# Side-chain edits to a nanobody directed at an Hpt domain

Target, an Hpt domain-containing protein from Eubacteriales: MTLRECYETVGGSYDRVVERLGSAALVDKYIRRVPGDRSYQMLLDAMAAHREEEAFRAAHTLKGFCLTLGLDDLASSAGELTEALRHGRTPEADGLLRKVTADYERTVRAIAQLPARKESAGHI

Starting nanobody: QVQLVESGGGLVQVGGSLRLSCVVSGSTFDTSIVGWYRQAPGKRREMVADIDLDGETDYAGSVKGRFTISRDNAKKTSYLQMNNVKPEDTGVYYCRLVADRKYWGQGTQVTVSS

Structure prediction before any mutation:
């Protein structure tokens, strides 16, 4: 799977994100952070614990991260969940969380299919 | 709405030090890439330094070893520490934020005098 094909899978614009981040190499560097980003797990934990303010902040952070990286499907679902949490947990939030989870898993799966990057000398 | 406000510019003697600040209002700072650019009279705006999502820094060759970029996500602020300044460092310094789009501040003047 190419980086361009990965962006098709996540509903984003490869060309737009390359222009905004400056190069395909930078896009490749940053998109591989997504599986390790803590905001998704913090969202899951806060929702399960009914910590509503933490859940709102985690959803909002996830949205911002996805917007910067051009992960537009996940940015949209995280944005909907953010609004459903803004003034306390609404009845819609559980359904929206399932949508976020589906988009997140599709995104991480697509990233996992990218070719491995070569590490720089001296990085290990 | 994202806004960037630079401060800390002014007059500084050759070999001196100055610290610039960029305060970002809005909710995207933690998920954004921050850079400092400068424009000397009659020249194009050029990159000085940037700091990415991981805190990794990059510098223009002309400032490397003299300038240090940093960020404080809790304060939504980026700093540019300018040490051992030279006359060629004179210009307007701009903060740039990369998020859903590129955002620029209005700039702060730095003037290096002998």
């Amino acid at each position: 799977m190419t980086l361009r094909e990965c962006y098709e899978t996540v509903g984003g614009s490869y060309d737009r994100v390359v222009e905004r981040l400056g190069s395909a190499a930078l896009v490749d560097k940053y998109i591989r952070r997504v599986p390790g980003d803590r905001s998704y797990q913090m969202l899951l934990d806060a929702m399960a614990a009914h910590r509503e303010e933490e859940a709102f902040r985690a959803a909002h952070t996830l949205k911002g991260f996805c917007l910067t990286l051009g992960l537009d499907d996940l940015a949209s679902s995280a944005g909907e969940l953010t609004e459903a949490l803004r003034h306390g947990r609404t009845p819609e939030a559980d359904g929206l969380l399932r949508k976020v989870t589906a988009d997140y898993e599709r995104t991480v799966r697509a990233i996992a299919q990218l070719p491995a990057r070569k590490e720089s000398a001296g990085h290990i | 709405q994202v806004q960037l406000v630079e401060s800390g510019g002014g007059l500084v003697q050759v070999g001196g030090s100055l610290r610039l600040s960029c305060v970002v209002s809005g909710s995207t700072f933690d998920t954004s890439i921050v850079g400092w650019y400068r424009q000397a009279p009659g020249k194009r705006r050029e990159m000085v330094a940037d700091i990415d999502l991981d805190g990794e820094t990059d510098y223009a060759g002309s400032v490397k070893g003299r300038f240090t970029i940093s960020r404080d996500n809790a304060k939504k602020t980026s700093y540019l520490q300018m040490n051992n300044v030279k006359p060629e460092d004179t210009g307007v310094y701009y903060c740039r934020l990369v998020a859903d789009r590129k955002y620029w501040g209005q700039g702060t003047q730095v003037t290096v005098s002998s």

The site is largely helical, with basic residues (Arg20, Lys29, Arg33) alongside aromatic ones (Tyr30, Phe65). Initially, the binder's CDR1 lies against target Tyr30 and the Thr61–Thr68 stretch, CDR2 meets Lys29, Tyr30, Arg33 and Phe65, and CDR3 gathers around Arg20. All structures and binding effects described here are predicted rather than measured. Numbering is sequential along each chain, and edits always refer to the binder.

## 1. Asp54→Tyr

Asp54→Tyr in CDR2 is expected to help. The aspartate forms a salt bridge with target Arg33, whereas tyrosine rests against Tyr30, Arg33 and Phe65, and binder Leu53 now also reaches Tyr30. Covering this aromatic surface plausibly outweighs the lost charge pair. The edit is carried forward.

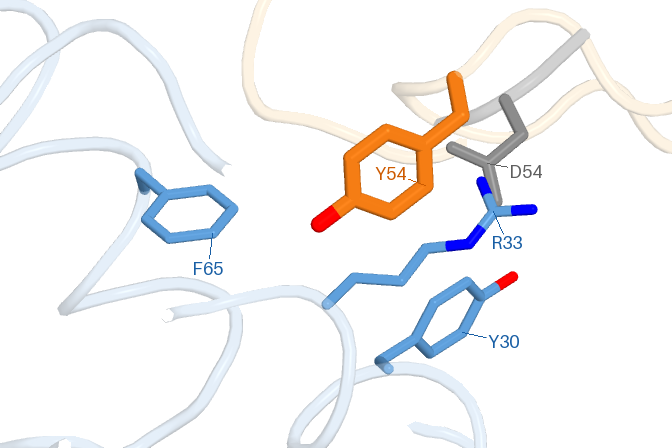
Asp54→Tyr, with the old side chain in gray, the new one in orange, and target Tyr30, Arg33 and Phe65 in blue. Here and below, any dashes link polar atoms that lie close in one sampled model; a bond that most other predictions lack is treated as absent in the text.

## 2. Lys102→Arg

In CDR3, Lys102→Arg is expected to hurt. Lysine lies against target Arg20, but arginine only grazes Glu19 and Arg20, and binder Ala99 loses its backbone hydrogen bond to Arg20. With charge preserved, shape is the likelier cause. Lys102 stays.

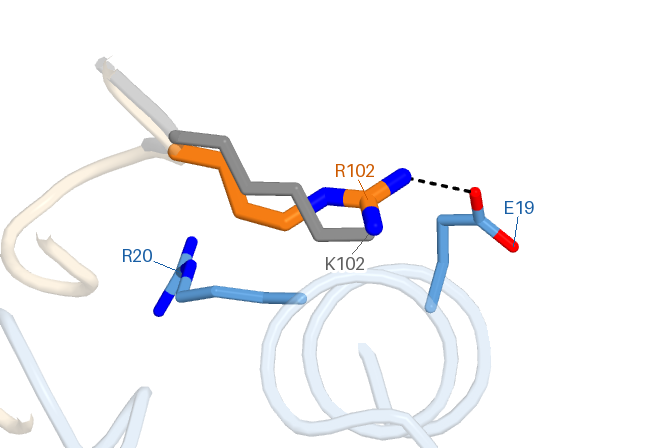
Lys102→Arg beside target Glu19 and Arg20.

## 3. Tyr54→His

The Tyr54→His edit is expected to hurt, so tyrosine remains. The smaller, more polar ring meets target Asp37 instead of Tyr30, Arg33 and Phe65. Binder Asp52 and Glu56 also lose salt bridges to target Lys29, and gains elsewhere, including a bridge from Asp52 to target Arg33, apparently do not compensate.

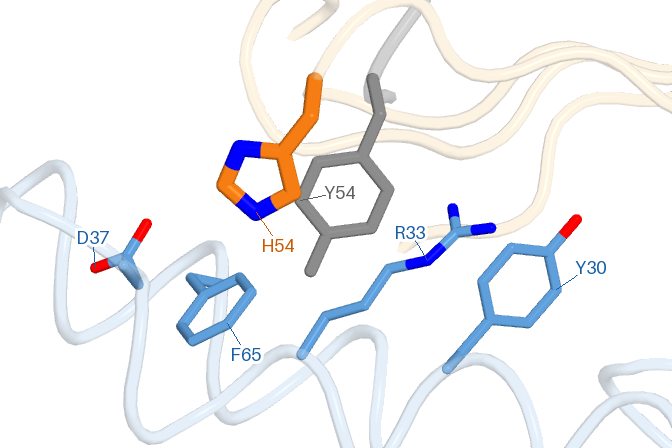
Tyr54→His with target Tyr30, Arg33, Asp37 and Phe65.

## 4. Glu56→Trp

Glu56→Trp in CDR2 is expected to hurt and is dropped. Glutamate pairs with target Lys29 and Arg33, while tryptophan only leans on Arg33. Binder Asp52 loses its bridge to Lys29 too. In this arrangement, the bulky ring seems a poor exchange for those charge pairs.

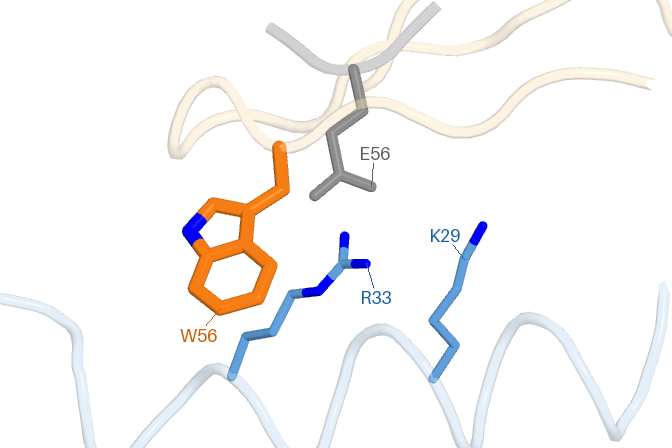
Glu56→Trp near target Lys29 and Arg33.

## 5. Ala99→Ser

Ala99→Ser in CDR3 is expected to hurt badly. The backbone hydrogen bond to target Arg20 gives way to contact with Thr68, and the binder shifts, so that target Lys29 pairs with binder Asp50 and Asp58 instead of Asp52 and Glu56. Why an added hydroxyl does so much is unclear. Alanine is kept.

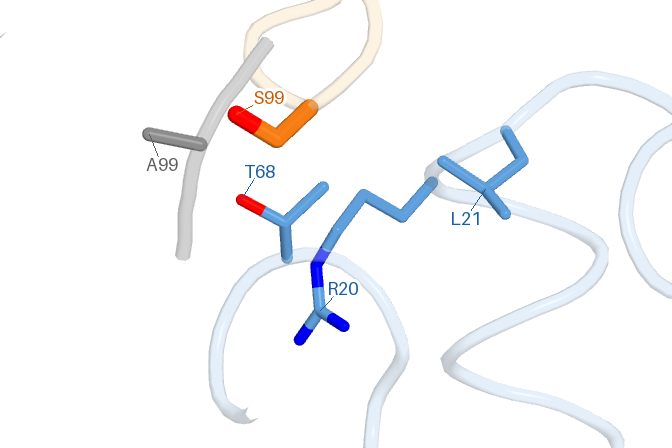
Ala99→Ser with target Arg20, Leu21 and Thr68.

## 6. Val98→Ser and Arg101→Met

Together, Val98→Ser and Arg101→Met in CDR3 are expected to hurt greatly. Serine only brushes target Arg20, where valine sits snugly, while methionine settles against Arg20 and Leu21, replacing arginine's faint contact. The binder moves, and its Thr31 loses contact with target Phe65 and a backbone hydrogen bond to Thr68. Neither edit can be blamed alone, and both are discarded.

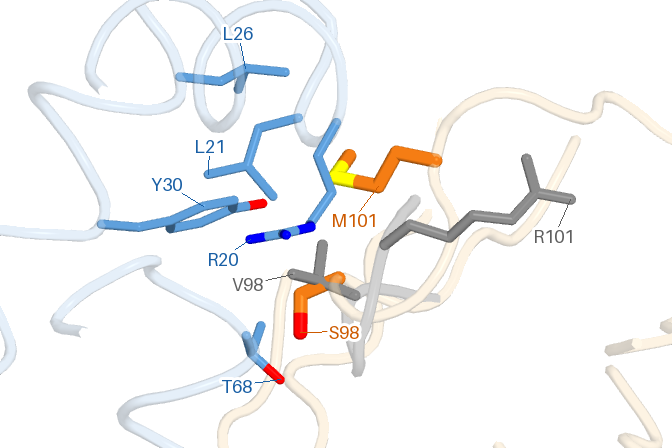
Val98→Ser and Arg101→Met, with the old binder laid onto the new pose, beside target Arg20, Leu21, Leu26, Tyr30 and Thr68.

## 7. Ser32→Thr

The CDR1 edit Ser32→Thr is expected to hurt severely. Serine makes only glancing contact with target Thr68, yet the variant cannot be placed reliably on the target. A branched side chain might disturb the loop, though the contacts do not show this. Serine stays.

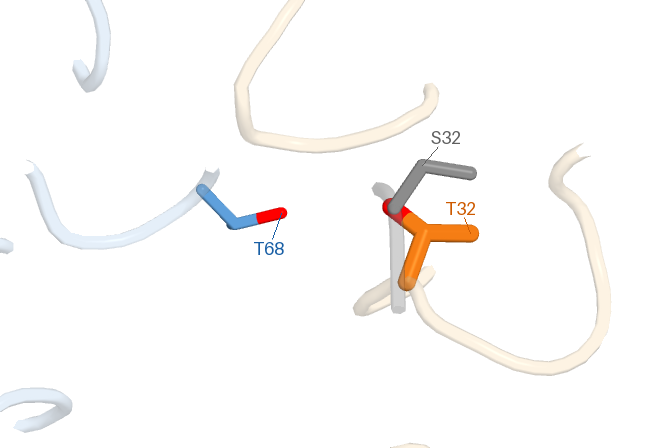
Ser32→Thr next to target Thr68.

## 8. Asp52→His and Val98→Asn

Combining Asp52→His with Val98→Asn is expected to hurt greatly. In the best design so far, Asp52 pairs with target Lys29 and hydrogen-bonds to Tyr30, while binder Val98 rests on target Arg20. The variant has no dependable modelled arrangement and is set aside. Either edit, or both, could be responsible.

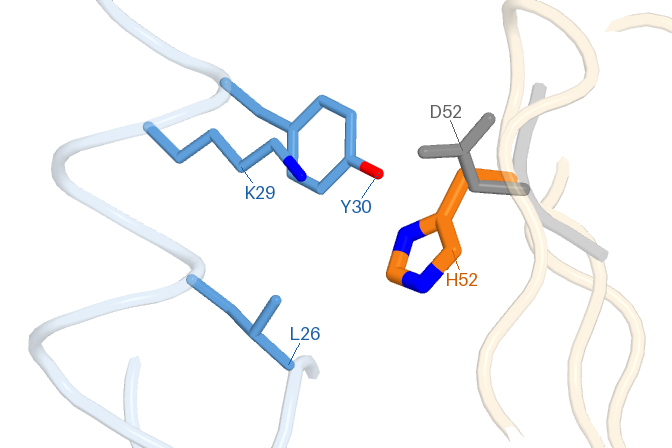
Asp52→His with target Leu26, Lys29 and Tyr30.

## 9. Leu53→Trp and Tyr54→Arg

Leu53→Trp with Tyr54→Arg is expected to help. Leucine touches target Tyr30 and Phe65, whereas tryptophan covers Phe65 and Leu69 and hydrogen-bonds to Asp37, as its large nonpolar ring and NH group allow. Arginine leaves tyrosine's partners for the acidic Asp37.

The binder shifts: its Asp50 engages target Lys29 and Tyr30, its Asp52 and Glu56 release Lys29, and its Ala99 loses the bond to target Arg20. The gain belongs to the pair, and both edits are carried forward.

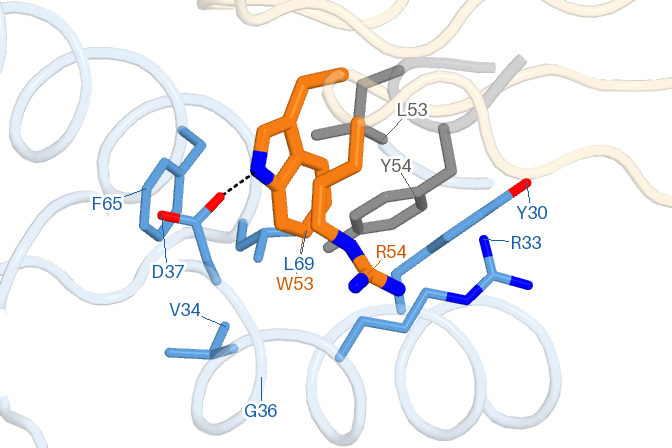
Leu53→Trp and Tyr54→Arg among target Tyr30, Arg33, Val34, Gly36, Asp37, Phe65 and Leu69.

## 10. Ala99→His

Little change is expected from Ala99→His. Alanine now only skims target Arg20, Leu67 and Thr68, while histidine lies on Gly64 and hydrogen-bonds to Thr68. The cost of stripping water from a polar ring may offset these contacts. Alanine is retained.

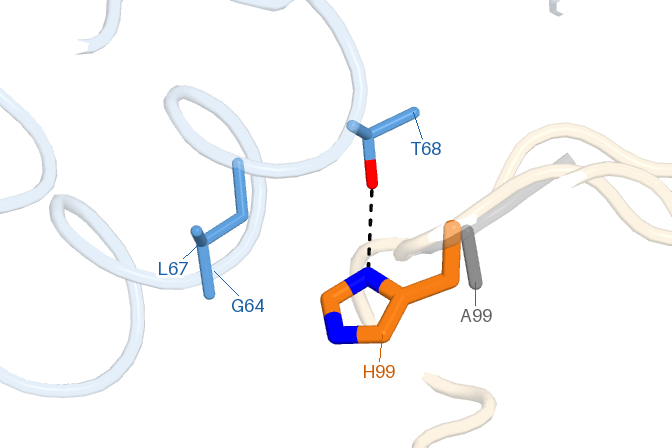
Ala99→His beside target Gly64, Leu67 and Thr68.

## 11. Glu56→Asn

Glu56→Asn is expected neither to help nor to hurt, and is not adopted. Glutamate lies along target Arg33 and forms a salt bridge with it, whereas asparagine scarcely reaches it. That bridge seems dispensable here, perhaps because binder Asp58 also pairs with this arginine.

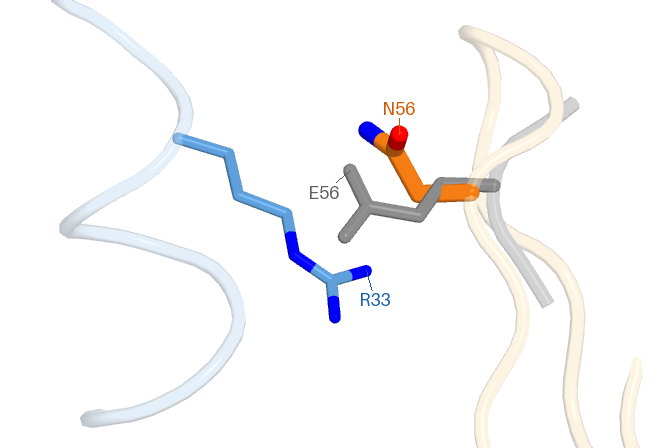
Glu56→Asn next to target Arg33.

## 12. Ser32→Phe

Ser32→Phe is expected to hurt badly and is rejected. Both side chains merely graze target Thr68, but binder Asp58 loses its contact with target Lys29 and its bridge to Arg33. Given the threonine result, position 32 may have little room for anything larger than serine.

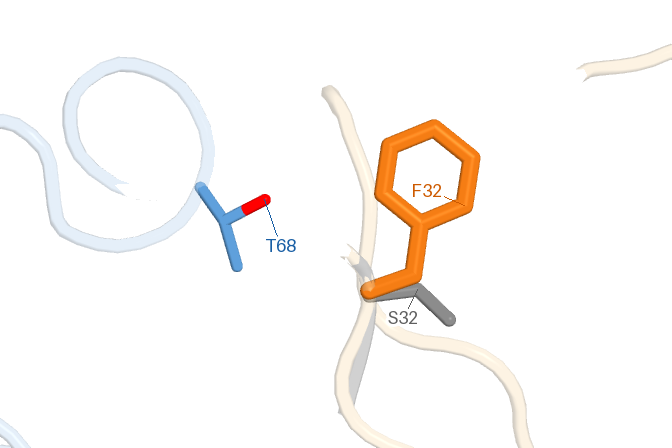
Ser32→Phe near target Thr68.

## 13. Ile33→Asn and Arg101→Tyr

Jointly, Ile33→Asn and Arg101→Tyr are expected to hurt severely. Isoleucine sits against target Tyr30 and Thr68, while the binder's arginine hardly meets target Arg20. No trustworthy placement emerges for the variant. Losing isoleucine's nonpolar contact is a plausible cause, but it is not isolated. Neither edit is kept.

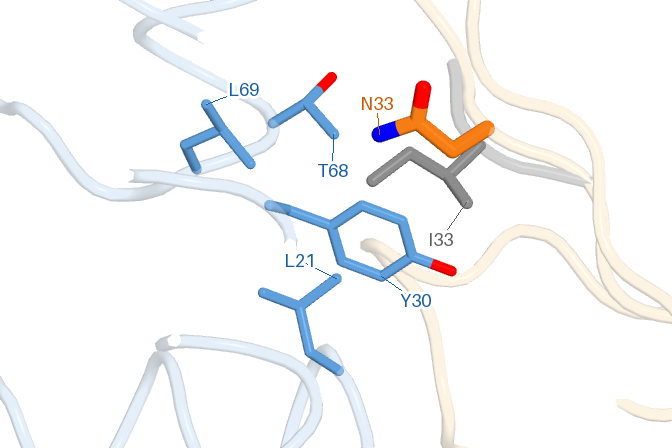
Ile33→Asn, with the variant laid onto the earlier design's pose, beside target Leu21, Tyr30, Thr68 and Leu69.

## 14. Val98→Phe

On its own, Val98→Phe is expected to hurt. Valine fits against target Arg20 and Leu21, but phenylalanine keeps only Leu21. Binder Arg96 and Lys102 lose hydrogen bonds to the target backbone at Leu21 and Glu19, and binder Thr31 leaves target Phe65. The ring may be too bulky, and valine remains.

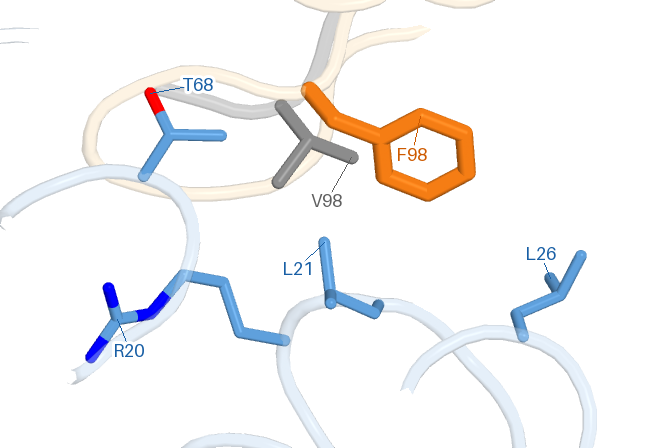
Val98→Phe with target Arg20, Leu21, Leu26 and Thr68.

## 15. Glu56→Ile

Glu56→Ile is expected to help. Isoleucine gives up the salt bridge but still lies against target Arg33, while binder Trp53 and Arg54 gain contacts with target Val34 and Gly36, respectively. A compact nonpolar group may suit arginine's aliphatic stem and let CDR2 settle closer. This variant becomes the best design so far.

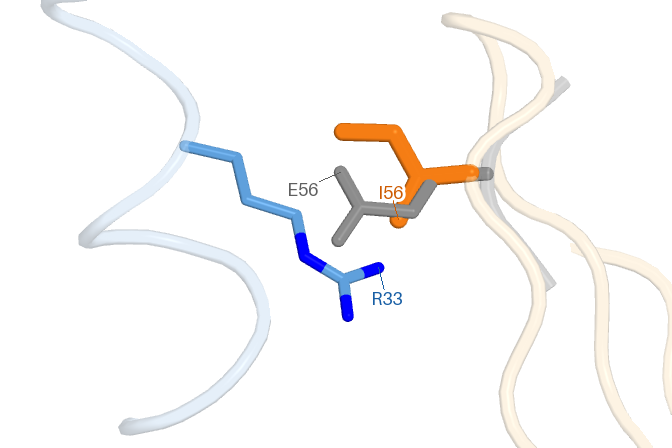
Glu56→Ile beside target Arg33.

## 16. Arg54→Leu

Arg54→Leu is expected to make little difference. Leucine keeps the contact with target Asp37 but loses that with Gly36 and the hydrogen bond to the Arg33 backbone. Positive charge therefore seems unnecessary here, although arginine is retained.

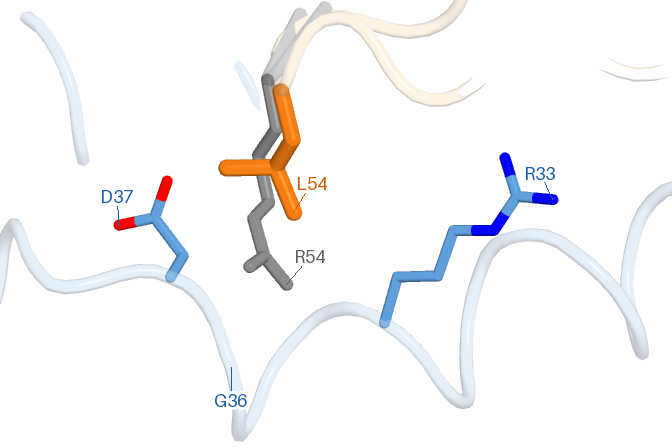
Arg54→Leu with target Arg33, Gly36 and Asp37.

## The final design and what the target favors

The best design overall carries Leu53→Trp, Asp54→Arg and Glu56→Ile relative to the start. Together these are expected to help greatly, and the interface is modelled with confidence.

Final sequence: QVQLVESGGGLVQVGGSLRLSCVVSGSTFDTSIVGWYRQAPGKRREMVADIDWRGITDYAGSVKGRFTISRDNAKKTSYLQMNNVKPEDTGVYYCRLVADRKYWGQGTQVTVSS

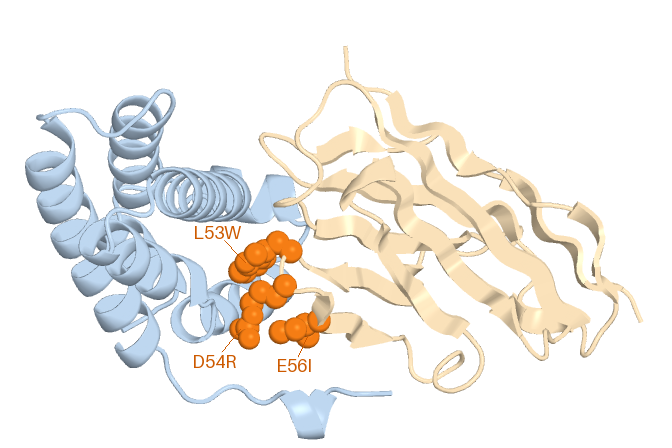
The whole final complex, with the target in pale blue, the binder in pale orange, and side chains that differ from the start as orange spheres.

The predictions favor a CDR2 that combines acidic and nonpolar side chains. Binder Asp50, Asp52 and Asp58 complement target Lys29 and Arg33. Tryptophan at 53, introduced only alongside Arg54, covers target Val34, Phe65 and Leu69 while bonding to Asp37. With it present, binder position 54 accepts arginine or leucine, and 56 prefers isoleucine to glutamate or asparagine.

Elsewhere, the predictions favor the starting residues. Binder Thr31 and Ile33 supply compact side chains against target Phe65, Thr68 and Tyr30, while binder Arg96, Val98, Asp100 and Lys102 hold target Glu19–Leu21 through close contact and backbone hydrogen bonds. The results argue against enlarging binder Ser32 or Val98, against arginine at 102 and, as tested in the earlier arrangement, against histidine at 54, tryptophan at 56 or serine at 99. Polar replacements for Ile33 or Val98 also look unfavorable, though that evidence comes only from paired edits.